# Designing a Minibinder for the U8 snoRNA-Decapping Enzyme

Target, the U8 snoRNA-decapping enzyme: KAGRRRKDSLRLSGHRHACHAMIFASCPDKVFGKIPVRYAVLMQMRFDGRLGFPGGFVDSRDGFLEAGLNRELSEELGLQPGLLCLTEREHVLAHVLPLHRDRPVVAHFYMRELSLMQLRDVERAALRACEYGAEVMGMVRVPLYTLRDGVSGLPAFLCNSFAGTAREQLLWALAARRLLPPGRLREACEIARVPVPALAL

Starting binder, 83 residues: GDDDELLKALLKLAKAGPEEIMFMDVPKDIALEVSKAQIKFVKEHMKDDDKEAKKQYKALKKQYKEIKKNKDDARISIISAPA

Co-folded model of the target and the binder:
């Protein structure tokens, strides 16, 4: 399943568009026996127990993709206007989802690196949004590490249920931005029995 | 039946070992089970000389006690301390 650039995906007619963003930060912390965390990568759990990235469907009323994306981010993460604003520069990938019925979808993926301090601000805001009845039940930092048992951490995390294309988007981002060594990523995918991302690594 | 699926999802997430889980409005009985799973996970992976793991372990035990003291079935937040 090959990705597309933003401009190429907009030439498709009759498709719905969904926009989601990976918010992450370099993290100097270590856990359990001094294992590096490397990055804090945010995902959220929906009320159905599935993991996903913040975002949602956008439509003509939004005007353009990023307007819809930023509306969804503000709502889901409880952000004050202007605190986090993504532009087309953050767009990294679009996938045309396999046609199952008469509802074709283009899934757009964005990535935005923040400082760790800024990321903690996002986490605090998201907690407040959850408290006030937002559609998101909670937030998690993706464990990029693998613990000494060889399974806990990323391999076990990948065995959770993911919404839509979120697992594929996560794996693509980890590979494309080299947030995880390619060999470690492949091993985690093999243990979790999920496809290795379709990237030349 | 969504509470059963929520419990399964949260337990599976906790067993994966993320350093932070931030959830709101979780039913008390589910919050207690997830909190127990978090404590067990940290205890099984910590070493006696790992100060940060011991700090996290103590914070999780305190969180468990606070959840247990809640008198009603109102939804309860599960927030682990940052690493």
């Amino acid at each position: 399943k090959a990705g597309r650039r933003r401009k190429d995906s907009l030439r498709l007619s009759g498709h719905r568009h969904a926009c989601h963003a990976m918010i992450f930060a370099s993290c100097p912390d270590k856990v359990f026996g001094k294992i590096p965390v490397r990055y804090a990568v945010l995902m959220q759990m929906r009320f159905d127990g599935r993991l996903g990235f913040p975002g949602g469907f956008v439509d003509s009323r939004d005007g353009f993709l990023e307007a819809g994306l930023n509306r969804e981010l503000s709502e889901e993460l409880g952000l004050q206007p202007g605190l986090l604003c993504l532009t087309e520069r953050e767009h990294v990938l679009a996938h045309v989802l396999p046609l199952h019925r008469d509802r074709p979808v283009v899934a757009h993926f964005y990535m935005r690196e923040l400082s760790l301090m800024q990321l903690r601000d996002v986490e605090r805001a998201a907690l407040r949004a959850c408290e006030y009845g937002a559609e998101v039940m909670g937030m998690v930092r993706v464990p990029l590490y693998t613990l000494r048992d060889g399974v806990s951490g990323l391999p076990a995390f990948l065995c959770n249920s993911f919404a839509g294309t979120a697992r594929e988007q996560l794996l693509w981002a980890l590979a494309a931005r080299r947030l995880l060594p390619p060999g470690r990523l492949r091993e985690a995918c093999e243990i979790a029995r999920v496809p290795v991302p379709a990237l030349a690594l | 039946g969504d509470d059963d699926e929520l419990l399964k999802a949260l337990l599976k997430l906790a067993k994966a070992g993320p350093e932070e889980i931030m959830f709101m409005d979780v039913p008390k009985d589910i919050a207690l089970e997830v909190s127990k799973a978090q404590i067990k996970f940290v205890k099984e992976h910590m070493k006696d000389d790992d100060k940060e793991a011991k700090k996290q372990y103590k914070a999780l035990k305190k969180q468990y006690k606070e959840i247990k003291k809640n008198k009603d079935d109102a939804r309860i937040s599960i927030i682990s301390a940052p690493a």

Every structure and every change in affinity described here is a computer prediction, and nothing has been measured.

The binder has three helices, with a short strand between the first two. Helix 1 lies over the target's M45, V140 and F157, and reaches the loop at G153. Strand 1 runs beside the target strand from M137 to R141, with the binder's M22 and the target's M139 joined by a backbone hydrogen bond. Helix 2 covers the target's F32, L147 and S152. Each mutant below is built on the best design so far.

## Helix 1 and its neighbors

The first mutant combines L6F and K12E, both in helix 1. L6 only grazes the target's M45, while K12 rests against the target's N160. Predicted affinity falls sharply, and the model finds no dependable placement, so there are no new contacts to read. K12E reverses a charge at the edge of the site, which may hurt, but the pair cannot be separated.

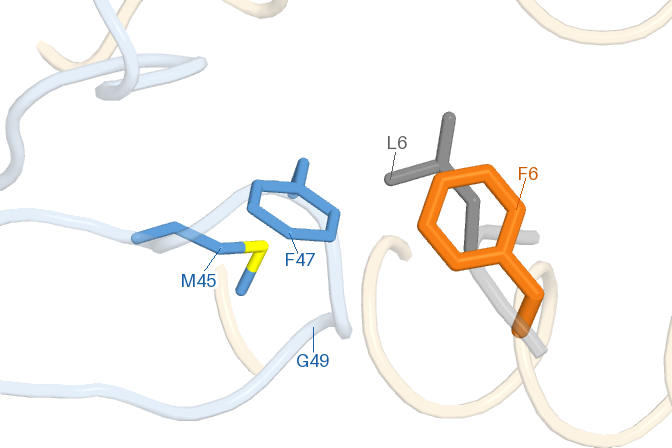
L6F, with the old side chain in gray, the new one in orange and the target's M45, F47 and G49 in blue. These views use one predicted model apiece and draw its polar contacts as dashes; a bond that most other predictions lack is treated as absent in the text.

The next mutant carries G17L and F41V. G17, in the loop after helix 1, makes a backbone hydrogen bond to the target's Y145; F41, in helix 2, lies on the target's F32, L147 and S152. Predicted affinity drops a long way, again without a reliable pose. Valine is smaller than phenylalanine and has no ring, so it probably covers less of that surface, though G17L may matter as much.

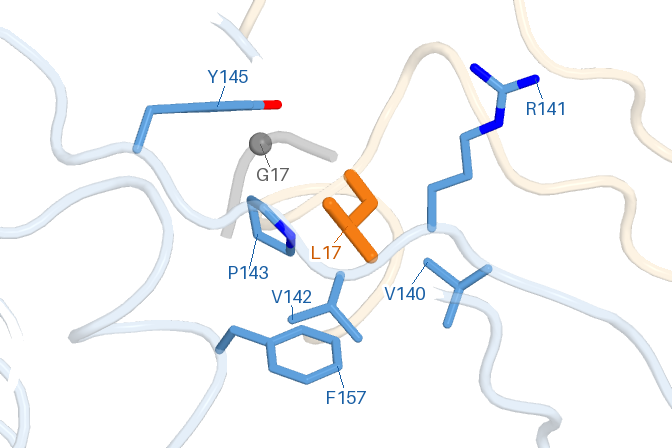
G17L beside the target's V140, R141, V142, P143, Y145 and F157.

A9I and F23A come next. A9 is a small helix 1 residue against the target's M45 and G49, and F23, in strand 1, sits on the target's M45, M137 and G138. The result is a large fall in predicted affinity and no trustworthy interface. Alanine at 23 gives up a large aromatic side chain, a likely loss, while A9I adds bulk at a close contact.

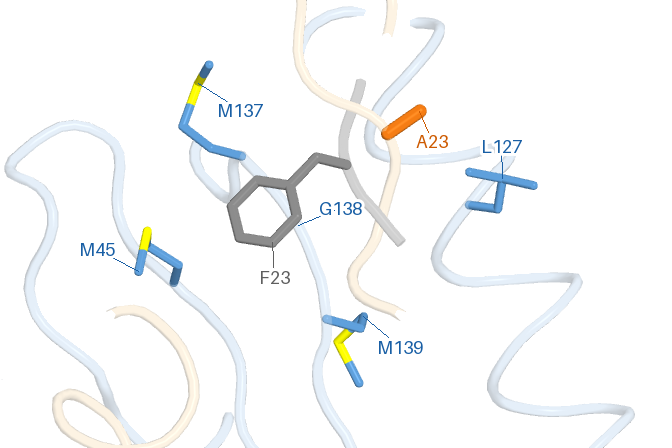
F23A beside the target's M45, L127, M137, G138 and M139.

Now A16K and D50Q. Near the end of helix 1, A16 shares a backbone hydrogen bond with the target's G153 and touches A156 and F157; D50, in the loop before helix 3, lightly meets the target's F32 and G33. Predicted affinity falls far, and the complex is not confidently modelled. A long, charged lysine seems a poor replacement for alanine in such close quarters.

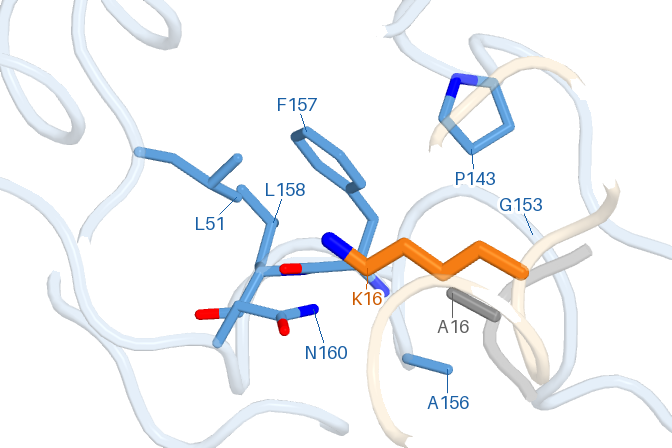
A16K beside the target's L51, P143, G153, A156, F157, L158 and N160.

The following mutant has L13S and E19F. L13 faces the target's M45, V140 and F157 from the middle of helix 1. E19, in the loop leading to strand 1, makes only slight contact with the target's V31, V37, R141 and Y145. Predicted affinity is much lower, with no usable pose. Serine is small and polar, which likely suits that oily patch badly; the share owed to E19F is unknown.

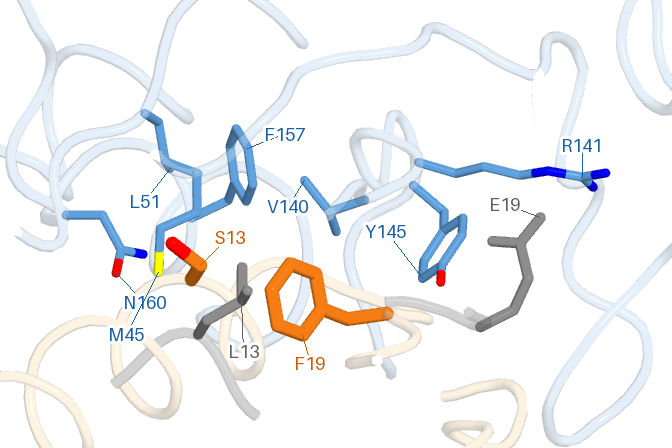
L13S and E19F beside the target's M45, L51, V140, R141, Y145, F157 and N160.

A9M and A16V both enlarge alanines in helix 1. As before, A9 meets the target's M45 and G49, and A16 meets G153, A156 and F157. Predicted affinity falls steeply and the binding arrangement becomes uncertain. Both new side chains are nonpolar, so polarity is not the issue; added size is the simpler suspect.

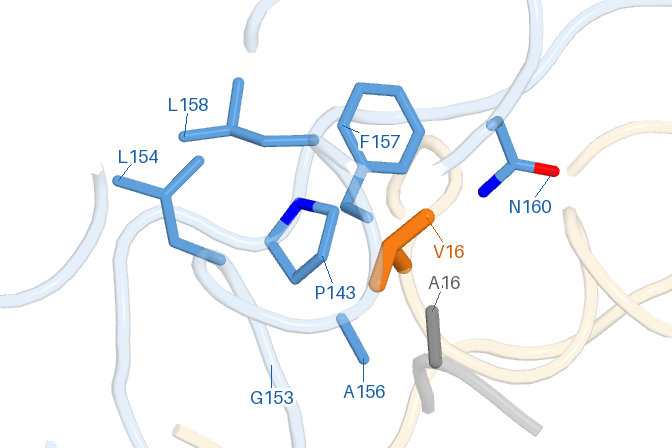
A16V beside the target's P143, G153, L154, A156, F157, L158 and N160.

## Helix 2 and the F32 patch

This mutant pairs K15S with H45F. K15 brushes the target's S152 from helix 1, and H45 lies on the target's F32 and L147 from helix 2. Predicted affinity falls by a large margin, and no firm pose emerges. Phenylalanine keeps an aromatic ring there, so the earlier contacts do not explain the loss.

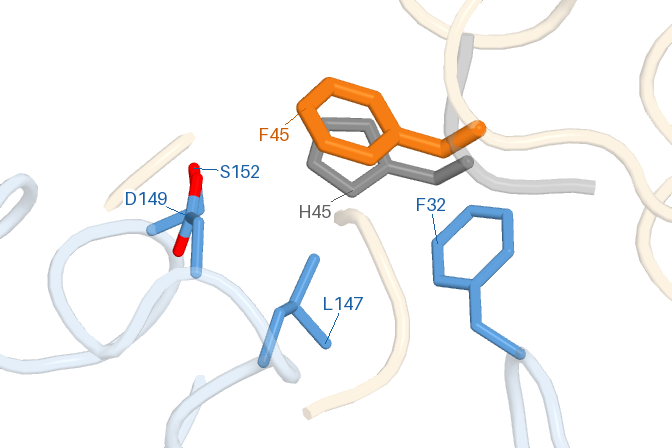
H45F beside the target's F32, L147, D149 and S152.

V42I and P82Y are the next pair. V42 touches the target's F32 from helix 2, while P82, near the binder's end, has no lasting contact with the target. Again predicted affinity goes down sharply, and the modelled placement cannot be trusted. V42I is a modest change of size and P82 lies outside the interface, so the contacts offer no clear reason.

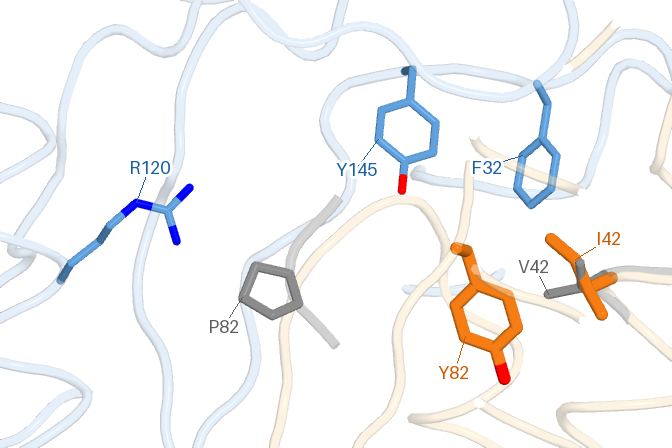
P82Y and V42I beside the target's F32, R120 and Y145.

F41M and I79E follow. F41 still covers the target's F32, L147 and S152; I79, in strand 2, lightly meets the target's L127. Predicted affinity falls heavily, without a dependable interface. Methionine is nonpolar but not aromatic, so a missing ring could contribute, as could the new charge near L127.

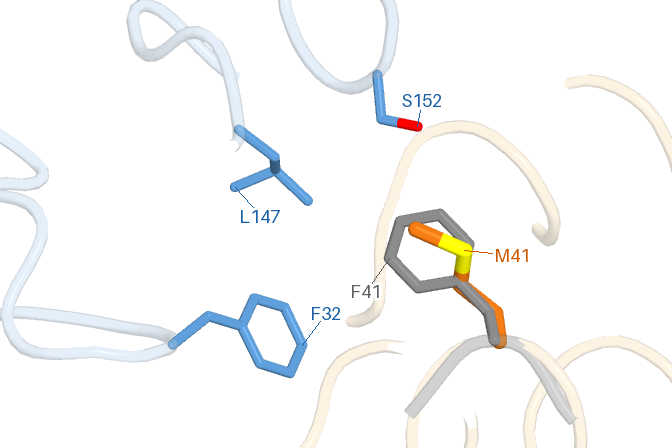
F41M beside the target's F32, L147 and S152.

The next mutant has F23Y and K47T. F23 fills the space by the target's M45, M137 and G138, and K47, at the end of helix 2, sits near the target's R148, which carries the same charge. Predicted affinity drops far, and the pose is lost. Tyrosine adds a polar hydroxyl to a mostly nonpolar setting, a plausible cost. Removing the like charge at 47 does not rescue the pair.

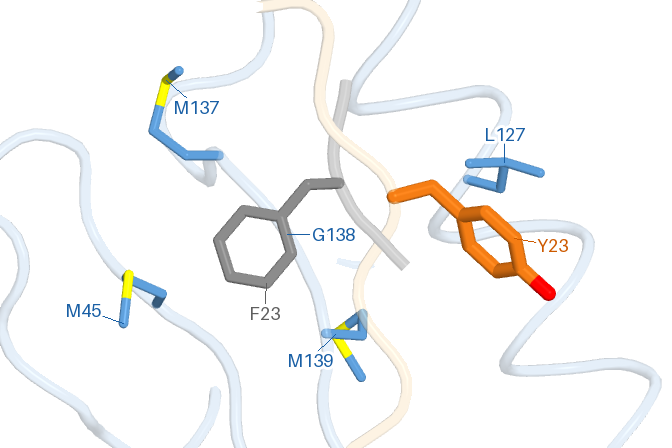
F23Y beside the target's M45, L127, M137, G138 and M139.

## The start of helix 1 and the loop before strand 1

L6Y and E19G come together here. In the best design so far, L6 just reaches the target's M45, and E19 has its slight contacts with V31, V37, R141 and Y145. Predicted affinity rises greatly, so both mutations are carried forward. Y6 now lies on the target's M45, F47 and M137 and shares a backbone hydrogen bond with F47, while G19 keeps only a faint touch on Y145. Elsewhere, E5 meets the target's D48 and P18 meets L147, but K12 leaves N160 and A16 loses its contacts with G153 and F157. The larger aromatic side chain at 6 probably helps by covering more surface, though E19G arrives with it.

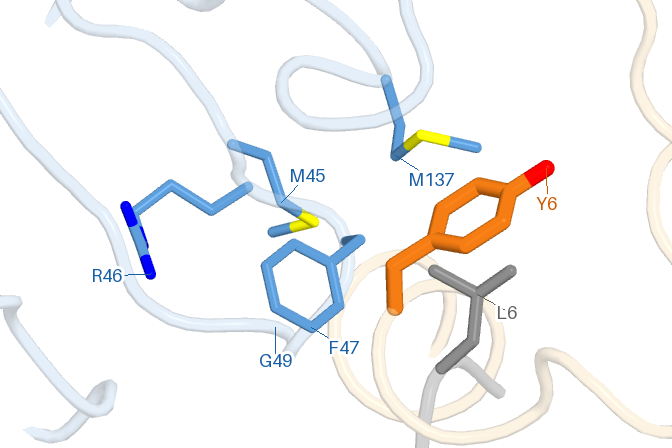
L6Y beside the target's M45, R46, F47, G49 and M137.

On this new background, A16H joins A83Q. A16 now makes a backbone hydrogen bond to the target's S152, and A83, the binder's last residue, lightly meets K30. Predicted affinity falls sharply, with no confident arrangement to inspect. Histidine, like lysine and valine before it, is bigger than alanine, so crowding remains a reasonable inference.

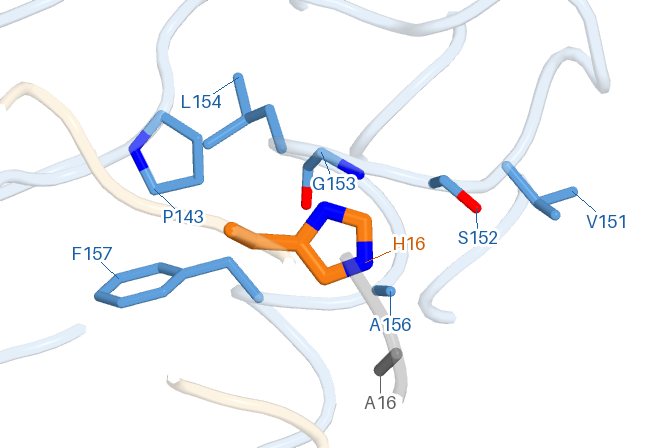
A16H beside the target's P143, V151, S152, G153, L154, A156 and F157.

A9V and H45Q form another mutant. A9 remains against the target's M45 and G49. H45 lies on F32 and L147, with a hydrogen bond from its backbone to R148 and another to D149. Predicted affinity is far lower, and the model gives no reliable complex. Valine again adds bulk at 9, and glutamine is polar but lacks histidine's ring; either may matter.

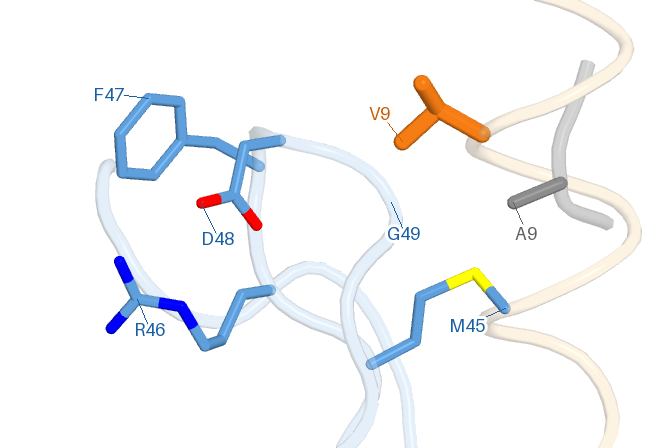
A9V beside the target's M45, R46, F47, D48 and G49.

## Strand 1 and the target strand beside it

E20P and M24F change both ends of strand 1. E20 has a salt bridge and a backbone hydrogen bond with the target's R141 but sits near the like-charged D29; M24 rests on the target's L127. Predicted affinity falls far, this time with a readable interface. P20 keeps its contact and backbone bond with R141 but not the salt bridge. F24 reaches L127, C130, M137, G138 and M139, and gains a backbone bond with M137. K12 and A16 regain N160 and G153, while E5 and P18 lose D48 and L147. These contacts, richer in places, do not explain the fall.

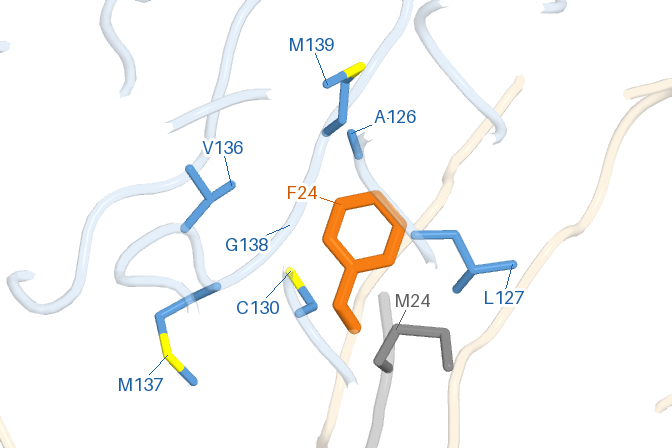
M24F beside the target's A126, L127, C130, V136, M137, G138 and M139.

The next mutant contains D2N and E20V. D2, at the start of helix 1, has no steady contact with the target; E20 has the same ties to R141 and the same closeness to D29. Predicted affinity rises, a plain gain, and both mutations are carried forward. N2 lightly meets the target's F47. V20 gives up the salt bridge but keeps its contact and backbone bond with R141. A16 regains G153 and A156, P18 reaches F32, and the binder's A53 leaves F32. The salt bridge seems dispensable here, but the contacts do not show which change brings the gain.

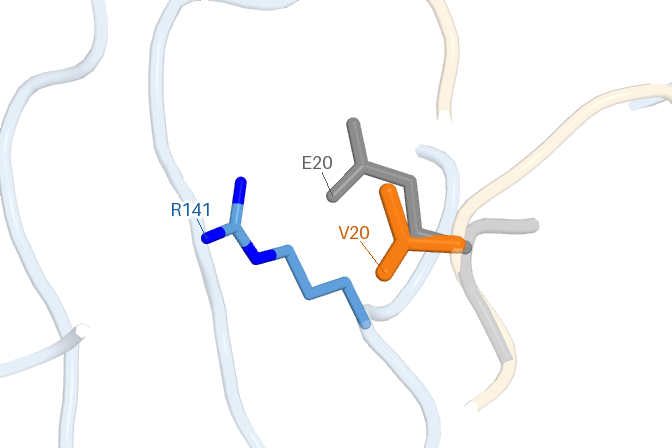
E20V beside the target's R141.

F23L and Q56I follow. F23 covers the target's M45, M137, G138 and V140, and Q56, in helix 3, lightly meets K30, F32 and G33. Predicted affinity falls sharply. L23 retains only weak contact with L127 and M137, while I56 settles on F32. Y6 gains a side-chain hydrogen bond to the backbone of M137 but leaves F47; M24 gains G138 and A53 gains F32, while L13 loses V140 and P18 loses L147. Leucine is smaller and not aromatic, which probably leaves the surface under F23 poorly covered, whatever Q56I adds.

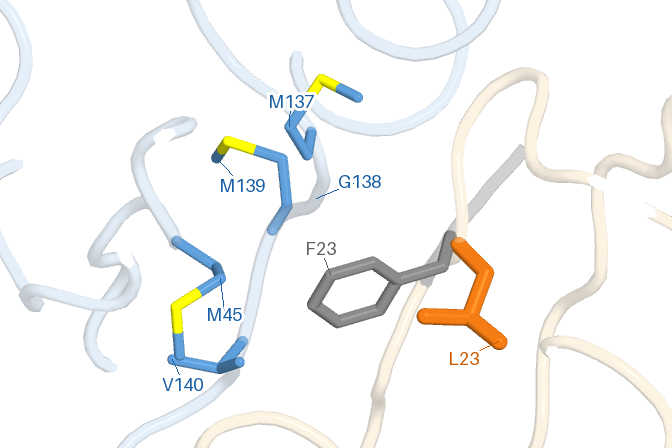
F23L beside the target's M45, M137, G138, M139 and V140.

L10E and M22A are next. L10 just touches the target's M45 from helix 1. M22 lies on the target's E123, L127, M139 and V140, and shares a backbone hydrogen bond with M139. Predicted affinity falls a long way, and no secure pose remains. Alanine offers much less nonpolar surface than methionine, a likely loss, but L10E also brings a charge toward M45.

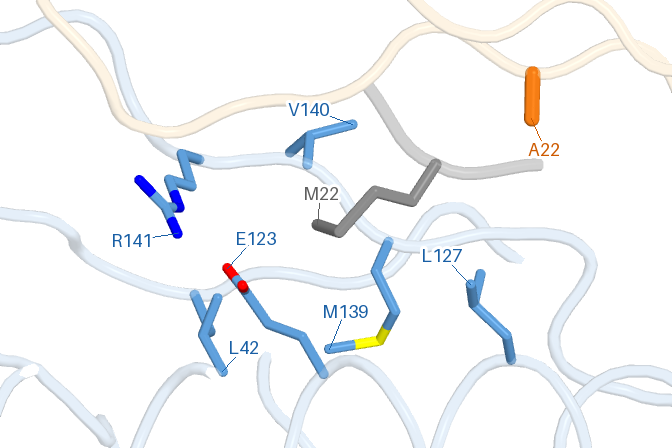
M22A beside the target's L42, E123, L127, M139, V140 and R141.

## The middle of helix 1 and the loop before helix 3

L13E is paired with D50I. L13 sits on the target's M45, V140 and F157, and D50 now forms a salt bridge with the target's K34. Predicted affinity drops heavily, and the pose is no longer dependable. An acid facing that nonpolar patch is a likely problem, while isoleucine cannot keep the charge pair with K34.

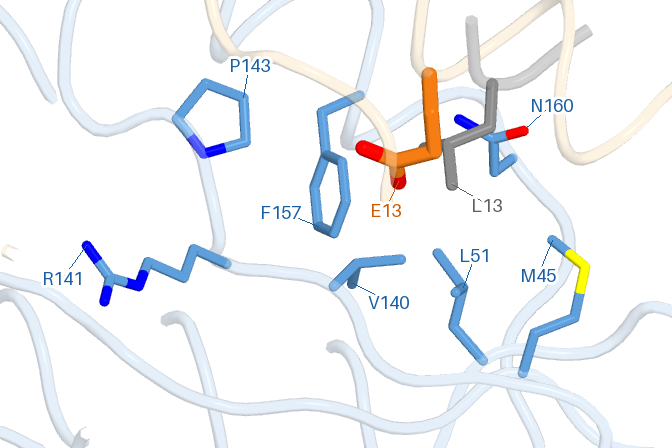
L13E beside the target's M45, L51, V140, R141, P143, F157 and N160.

## The whole interface

The best design overall is the one carrying L6Y, E19G, D2N and E20V, with predicted affinity far above the starting binder's.

Final binder: GNDDEYLKALLKLAKAGPGVIMFMDVPKDIALEVSKAQIKFVKEHMKDDDKEAKKQYKALKKQYKEIKKNKDDARISIISAPA

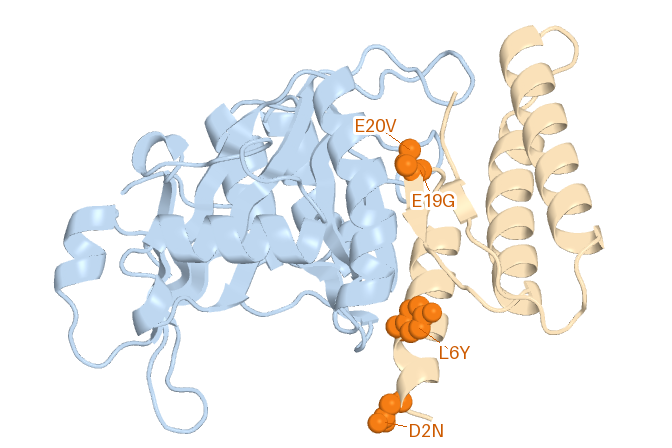
The whole final complex, with the target in pale blue, the binder in pale orange and the side chains that differ from the start as orange spheres.

## What this target wants from a binder

The predictions favor a broad nonpolar surface over the target's M45, M137 to V140 and F157. In the binder, L13, M22 and F23 carry much of it. Serine and glutamate at 13, and alanine, tyrosine and leucine at 23, all come with large predicted losses, so a nonpolar side chain at 13 and phenylalanine at 23 look safest. Tyrosine at 6 appears in the better designs, lying on F47 and M137.

Where helix 1 comes close to the target, small residues are favored. Every larger side chain tried at A9 and A16 accompanies a steep predicted fall, and G17 may be similar. Over F32, L147 and S152, F41, V42 and H45 are best kept, although the contacts do not fully explain why. Near K34, an acid at D50 looks useful; both uncharged replacements come with losses.

At position 20, valine beside R141 appears in the best design and proline in a much weaker one, so the salt bridge seems optional. Avoid extra bulk at 9 and 16, and polar or charged groups facing M45, V140 and F157. These lessons stay tentative, because each mutant joins two mutations and none isolates a single effect.